The target was a hemerythrin-like domain-containing protein from Cohnella.

Target sequence: MSKKLEGNGRWGVKMLLTDHTAKYEQRDLTKRSGKPNSEELLWIRDTILLPHLMTMLQRAHDEVERSEMTLHKVMAQFLRVVMDHVTLEMFNLRRQLRQQNIRLLTEETQDDIFYHKYVCRGYEDRFGMTREVMRGEIGNHIKRFVNQVLRPASK

Starting minibinder sequence: QSFEELLAEHAAAVAAAGEDPLEVFDREAYAFMDEQRADPDDEDSEFTLDLYQALFDVIRPTLEEMLA

Predicted starting complex, target first:
């Protein structure tokens, strides 16, 4: 009886069971998984990737600004608008991760895989991508952000 | 100053110099891309080329609409 029901009186058993059931159900209902769901994994991925995209955009902006193209001001302005869109999304991603108790930690590279440690609701784990995956996903983001600038919202 | 205002100013300056803004755009975009392809050891070069191409794909139709 160590036994969770040592107070085996009729009233005592019912009270003990009710308390344990309520506590168990309350703990289960309020306790959230330490593993990110699929949507949260995409947020982690993009929070890792968008700073790299920003670095590439800044470098492209600087190269365009020093070029002899007569269009350099036009291209530089377009790049600034793209960077503003990326900055806003980075802010929103960090807010979403914070609201779900997910924190990104330091980056590590091991055996050609770029790892980022994170803490998700108290549990530490890491997210890894090869260079090829990162390049592919950054490329997808480039197309997406440029299209957002091209096609202002219809409403 | 907005992107469209800067593009309109550029187009007007090209026209004032006696040149066709679309011909100047095509010449300069080609030359710029050709120069960028001459730097093969940058591991990010494919993304950078895609980025520039996406920019030119935005600018050219906008310029065409302004000139129509």
């Amino acid at each position: 009886m160590s036994k969770k029901l040592e107070g085996n009186g009729r009233w005592g058993v019912k009270m003990l069971l009710t308390d344990h059931t309520a506590k168990y159900e309350q703990r289960d209902l309020t306790k959230r998984s330490g593993k990110p769901n699929s949507e949260e994994l995409l947020w982690i991925r993009d929070t890792i990737l968008l700073p790299h995209l920003m670095t590439m955009l800044q470098r492209a902006h600087d190269e365009v600004e020093r070029s002899e193209m007569t269009l350099h001001k036009v291209m530089a302005q377009f790049l600034r608008v793209v960077m503003d869109h990326v900055t806003l999304e980075m802010f929103n991603l960090r807010r979403q991760l914070r609201q779900q108790n997910i924190r990104l930690l330091t980056e590590e590279t091991q055996d050609d895989i770029f790892y980022h440690k994170y803490v998700c609701r108290g549990y530490e784990d890491r997210f890894g991508m090869t260079r090829e995956v990162m390049r592919g996903e950054i490329g997808n983001h480039i197309k997406r952000f440029v299209n957002q600038v091209l096609r202002p919202a219809s409403k | 100053q907005s992107f469209e205002e800067l593009l309109a100013e550029h187009a007007a300056a090209v026209a004032a110099a006696g040149e066709d803004p679309l011909e100047v755009f095509d010449r300069e975009a080609y030359a710029f891309m050709d120069e960028q392809r001459a730097d093969p050891d940058d591991e990010d070069s494919e993304f950078t080329l895609d980025l520039y191409q996406a920019l030119f794909d935005v600018i050219r139709p906008t310029l065409e609409e302004m000139l129509a």

Every structure here was predicted and every verdict on binding was drawn from those predictions, with nothing measured.

The first design, p.Glu43Pro, was expected to bind about as well as the starting sequence, which remained the template, the best design so far. Glu43, in a binder loop, had formed a salt bridge with target Arg131, whereas proline only grazed it. That charge pair seemed dispensable.

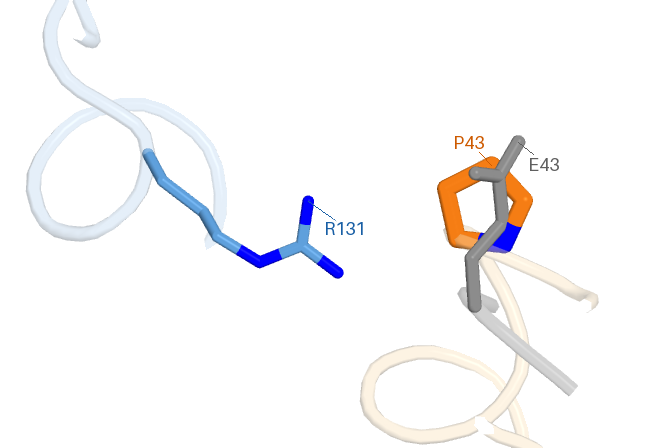
The p.Glu43Pro replacement near target Arg131, with the old binder overlaid on the new pose, the old side chain gray, the new one orange and the target blue. Each close-up shows one of several predicted models, with close polar atoms joined by dashes; the text goes by what most predictions agree on, which may be fewer bonds.

With p.Phe47Asn, the design was expected to be a far stronger binder, and it became the template. In the binder's third helix, Phe47 had rested against target Met56 and Arg135. Asparagine kept Met56, reached target Ile142 and hydrogen-bonded to the Arg135 backbone. A small amide probably suited this site because it could satisfy a backbone polar group, which a phenyl ring could not.

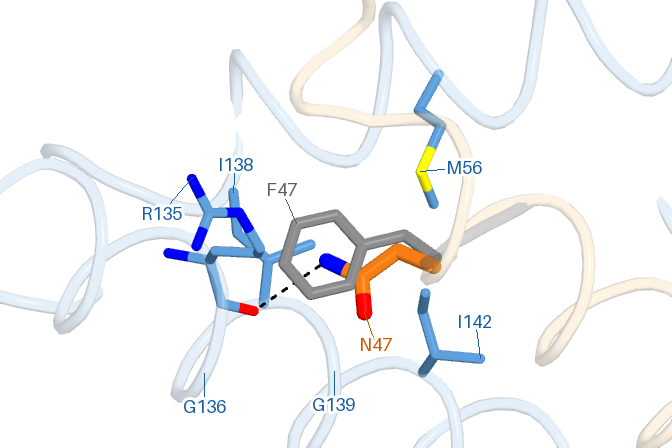
The p.Phe47Asn replacement among target Met56, Arg135, Gly139 and Ile142.

The pair p.Asp44Val/p.Ile59Tyr was expected to hurt. Early in the third helix, valine gave up the aspartate's salt bridge to target Arg59 and its contact with Met56. Farther along, tyrosine kept target Phe78 and added Val74 and Met75. Either the lost contacts or the bulkier ring could have been responsible, and neither replacement was kept.

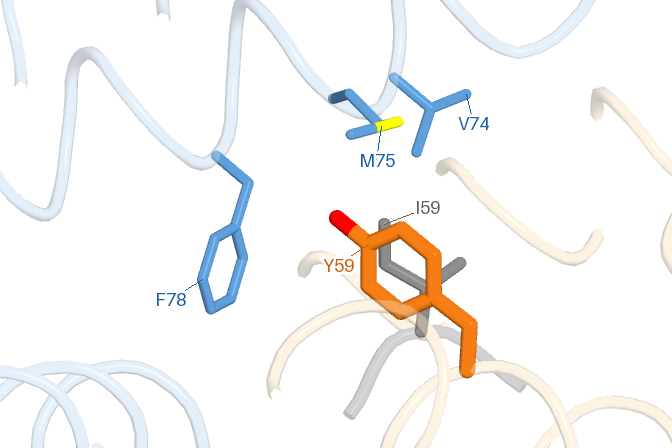
The p.Ile59Tyr replacement beside target Val74, Met75 and Phe78.

Next, p.Tyr52Arg/p.Val58Arg left predicted binding about level, so the template stood. On the third helix, Arg52 traded contact with target Ala60 for a salt bridge to Glu63, while Arg58 retained target Val146 and Leu150 but lost Phe78. Arginine's long hydrocarbon stem may have stood in for valine, or the two effects may have cancelled.

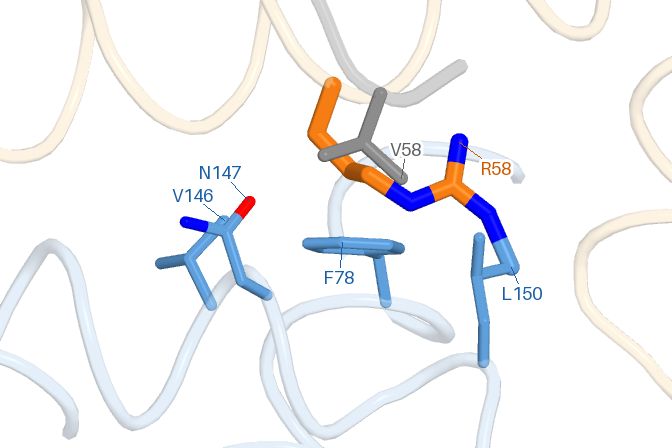
The p.Val58Arg replacement with target Phe78, Val146, Asn147 and Leu150.

Reversing a loop charge with p.Glu43Lys was expected neither to help nor to hurt, and was not adopted. Lysine lost the salt bridge to target Arg131 and merely brushed Arg135. Binder Asp44 also let go of target Met56 and Arg59, suggesting that neither salt bridge contributed much.

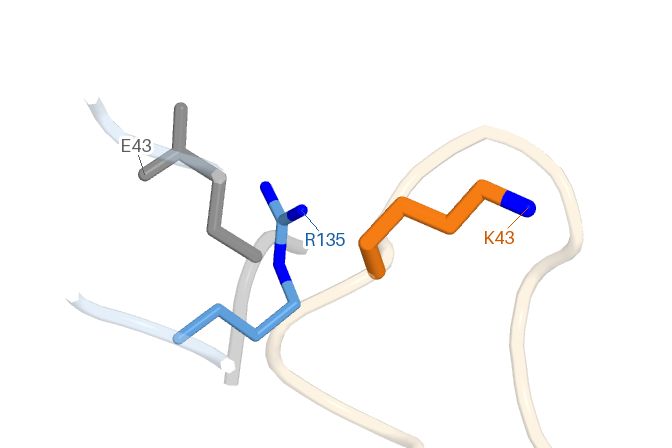
The p.Glu43Lys replacement near target Arg135, with the old binder overlaid on the new pose.

The design carrying p.Ile59Met was predicted to match the template, which stayed in place. Isoleucine had touched target Phe78, and the longer, flexible methionine reached Val74 and Met75 as well. Covering more of this hydrophobic patch brought no evident benefit.

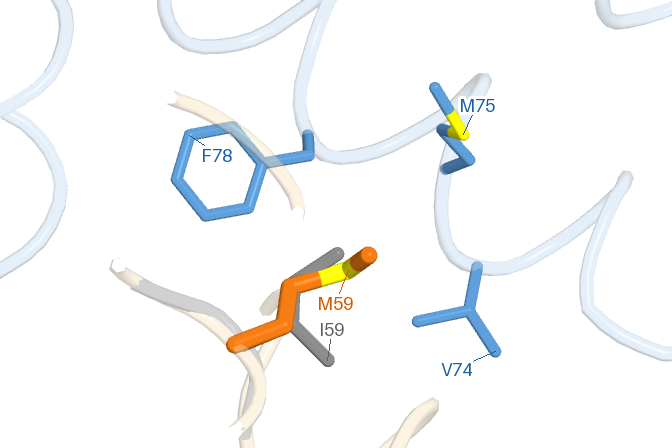
The p.Ile59Met replacement against target Val74, Met75 and Phe78.

In the binder's first helix, p.Leu7Val was expected to give a weaker binder and was dropped. Leucine had lain against target Val74, which the shorter valine scarcely reached, and binder Leu55 and Val58 both lost target Val146. Reach probably mattered, although valine's lower preference for helices could also have contributed.

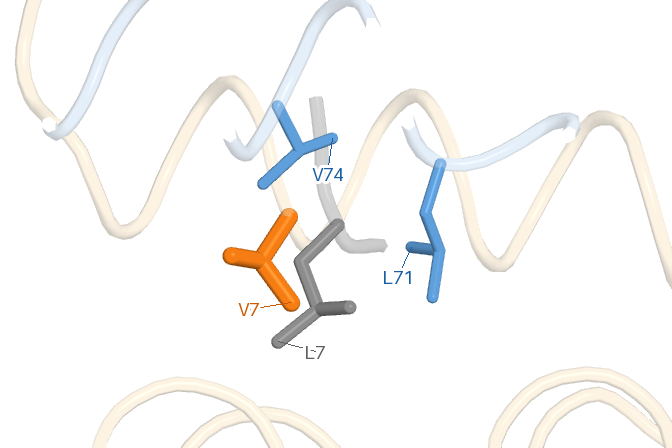
The p.Leu7Val replacement near target Leu71 and Val74.

Then came p.Leu51Tyr, which was expected to hurt badly. From the middle of the third helix, leucine had nestled among target Leu57, Leu79 and Ile142. Tyrosine added target Val82 and Val146, but binder Asn47 lost target Met56, binder Leu55 lost target Val146, and binder Glu28 lost a hydrogen bond to the target's Leu71 backbone. A large ring with a polar hydroxyl may have fitted this greasy pocket poorly and shifted the binder. Leucine stayed.

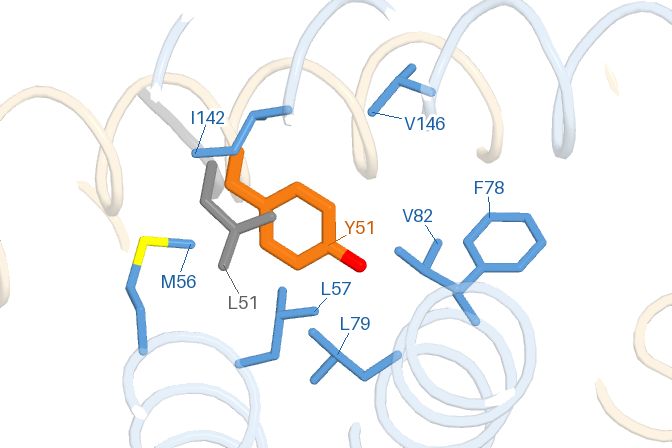
The p.Leu51Tyr replacement amid target Leu57, Leu79, Val82, Ile142 and Val146.

One helical turn along, p.Ala54Leu made no real difference to expected binding and was set aside. Both side chains touched target Val146, so the extra bulk found no new partner, while binder Leu55 lost that same valine and binder Asn47 lost target Met56.

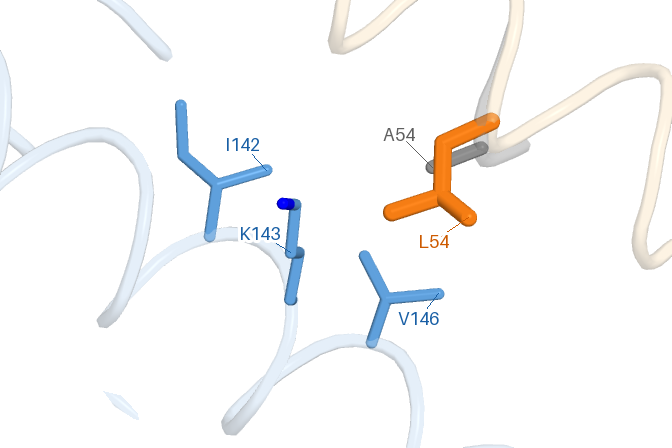
The p.Ala54Leu replacement beside target Ile142, Lys143 and Val146.

A far weaker binder was expected from p.Glu28Leu, in the second helix. Glutamate had gripped a target loop, hydrogen-bonding to the Thr70 side chain and the backbone of Thr70 and Leu71. Leucine, whose side chain could form no such bonds, kept only the contact with target Met69. The template retained what looked like a polar anchor.

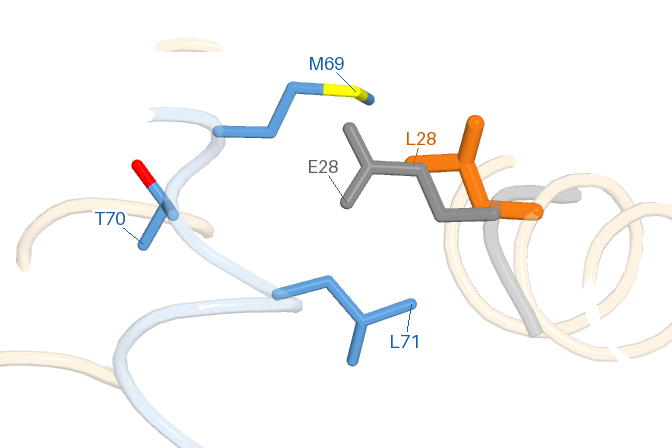
The p.Glu28Leu replacement at target Met69, Thr70 and Leu71.

At the same position, p.Glu28Arg was expected to hurt and was not carried forward. Arginine preserved contact with target Met69 and a hydrogen bond to Thr70, but lost both backbone bonds. The surviving bond may explain why it fared less poorly than leucine, while only glutamate's carboxylate was suited to accepting bonds from backbone amides.

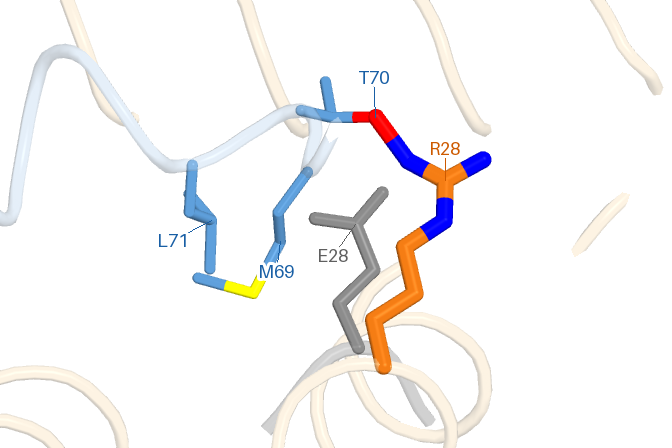
The p.Glu28Arg replacement at target Met69, Thr70 and Leu71.

Swapping isomers with p.Leu6Ile was predicted to be neutral, leaving the template unchanged. This first-helix residue kept target Gln77 and gained Val74, while binder Phe56 lost target Met69. Either branching pattern appeared acceptable.

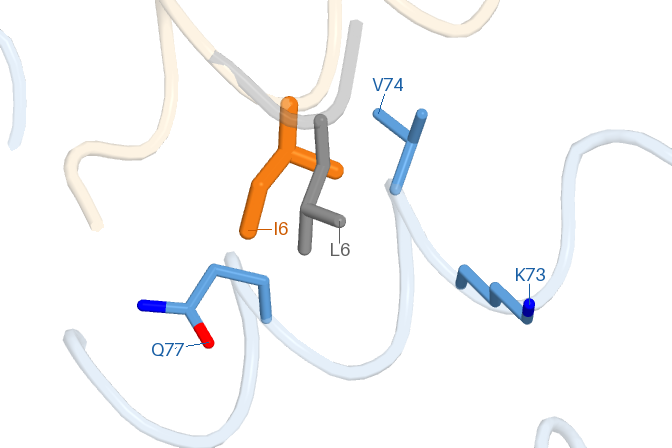
The p.Leu6Ile replacement near target Lys73, Val74 and Gln77.

The design with p.Phe32Asp/p.Asn47Phe was expected to be a much weaker binder and was discarded. In the second helix, Phe32 had leaned on target Ser67 and Met69, whereas aspartate hydrogen-bonded to His72 instead. Restoring binder Phe47 removed the bond to the target's Arg135 backbone. Given the earlier single replacement at 47, that reversal probably explained much of the decline, leaving the cost of Asp32 unknown.

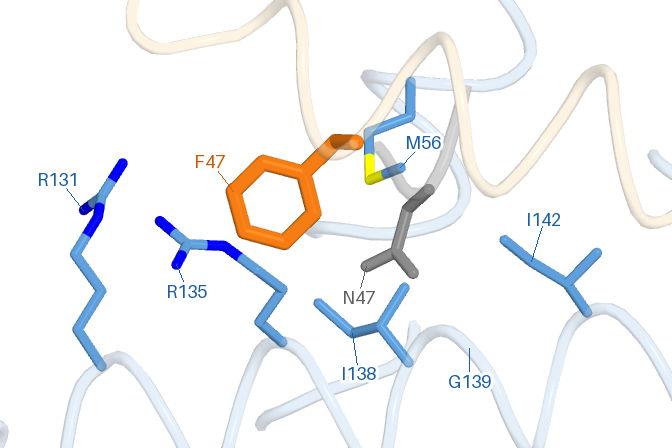
The p.Asn47Phe replacement among target Met56, Arg131, Arg135 and Ile142.

Back in the third helix, p.Leu51Phe was expected to weaken binding, so leucine was retained. Phenylalanine kept leucine's partners and added target Val146, but binder Leu55 lost target Leu79 and Val146, and binder Asn47 lost target Met56. Both aromatic rings thus seemed to crowd their neighbours, with tyrosine's hydroxyl perhaps adding a further penalty.

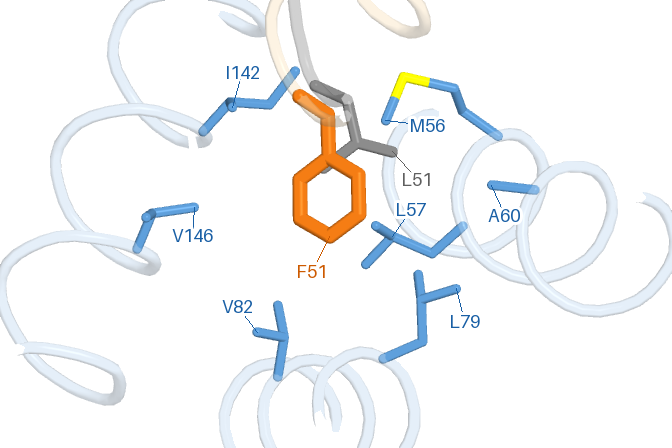
The p.Leu51Phe replacement amid target Leu57, Leu79, Ile142 and Val146.

Together, the first-helix replacements p.Phe3Asn/p.His10Leu were expected to hurt, and the template held. Asn3 stayed against target Gln77 and Phe78 and hydrogen-bonded to the glutamine, but lost Val149. Leu10 kept target Leu71 and exchanged Thr70 for Val74. Binder Leu55 and Val58 also slipped off target Phe78, hinting at looser hydrophobic packing, though neither replacement could be blamed alone.

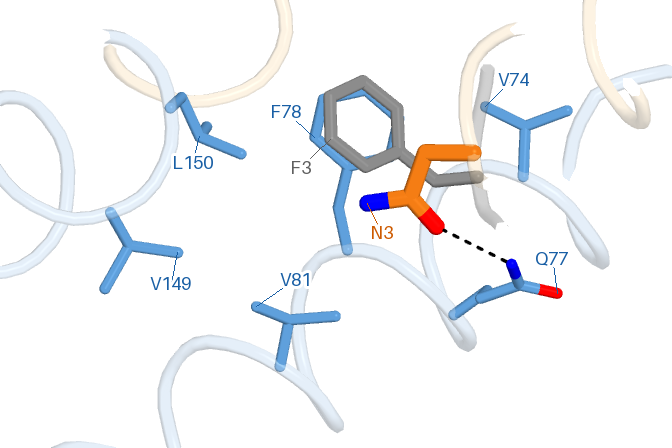
The p.Phe3Asn replacement with target Gln77, Phe78, Val81 and Val149.

The design with p.Phe3Trp/p.Thr48Tyr was expected to be a stronger binder and became the template. Tryptophan offered a larger ring to the same target residues, Gln77, Phe78 and Val149. In the third helix, Thr48 had hardly reached target Met56, whereas tyrosine lay against both Met56 and Arg59. Added aromatic packing plausibly outweighed the loss of binder Asp44's salt bridge to that arginine, but the two replacements' shares could not be separated.

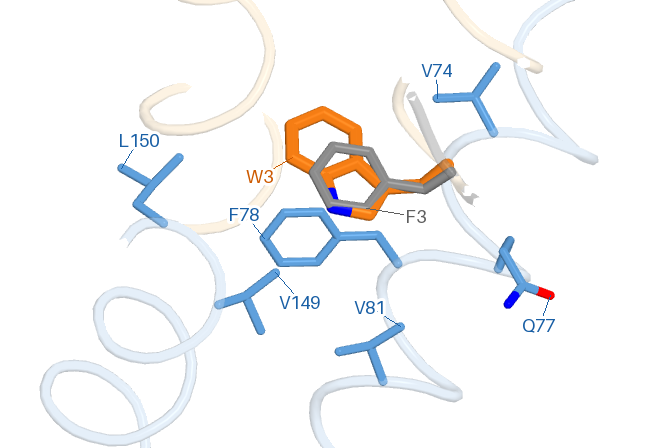
The p.Phe3Trp replacement with target Gln77, Phe78, Val81 and Val149.

That design was the best overall. It differed from the start by p.Phe3Trp/p.Phe47Asn/p.Thr48Tyr, had a confidently predicted interface and was expected to be a far stronger binder.

Its sequence was: QSWEELLAEHAAAVAAAGEDPLEVFDREAYAFMDEQRADPDDEDSENYLDLYQALFDVIRPTLEEMLA

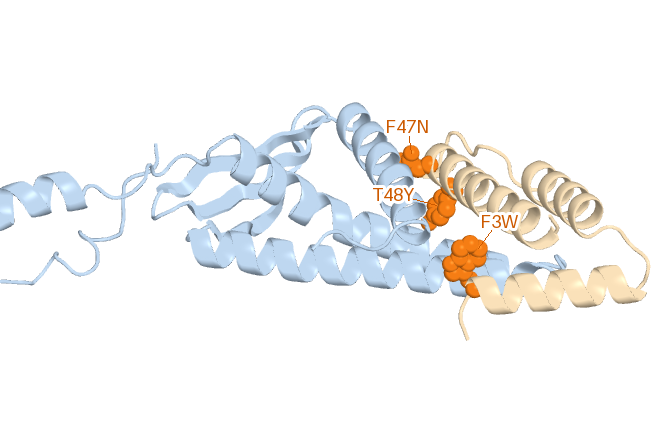
The whole complex, with the target pale blue, the binder pale orange and the side chains of p.Phe3Trp/p.Phe47Asn/p.Thr48Tyr as orange spheres.

Taken together, the predictions favored a hydrophobic binder face secured by side chains that hydrogen-bonded to the target's backbone: glutamate at 28 for the Thr70 and Leu71 loop, and asparagine at 47 for Arg135. They preferred leucine at 51 for the pocket of target Leu57, Leu79 and Ile142, and leucine at 7 to reach target Val74. As a pair, they favored tryptophan at 3 beside target Phe78 and tyrosine at 48 over target Met56 and Arg59. Binder Leu55 and Phe56 completed the hydrophobic face but were never varied.

Binder positions 6, 43, 54 and 59 tolerated the single replacements tried, and the salt bridges from 43 and 44 appeared optional. The changes to avoid, by these predictions, were aromatic rings at 51, phenylalanine at 47, a shorter side chain at 7 and loss of the carboxylate at 28.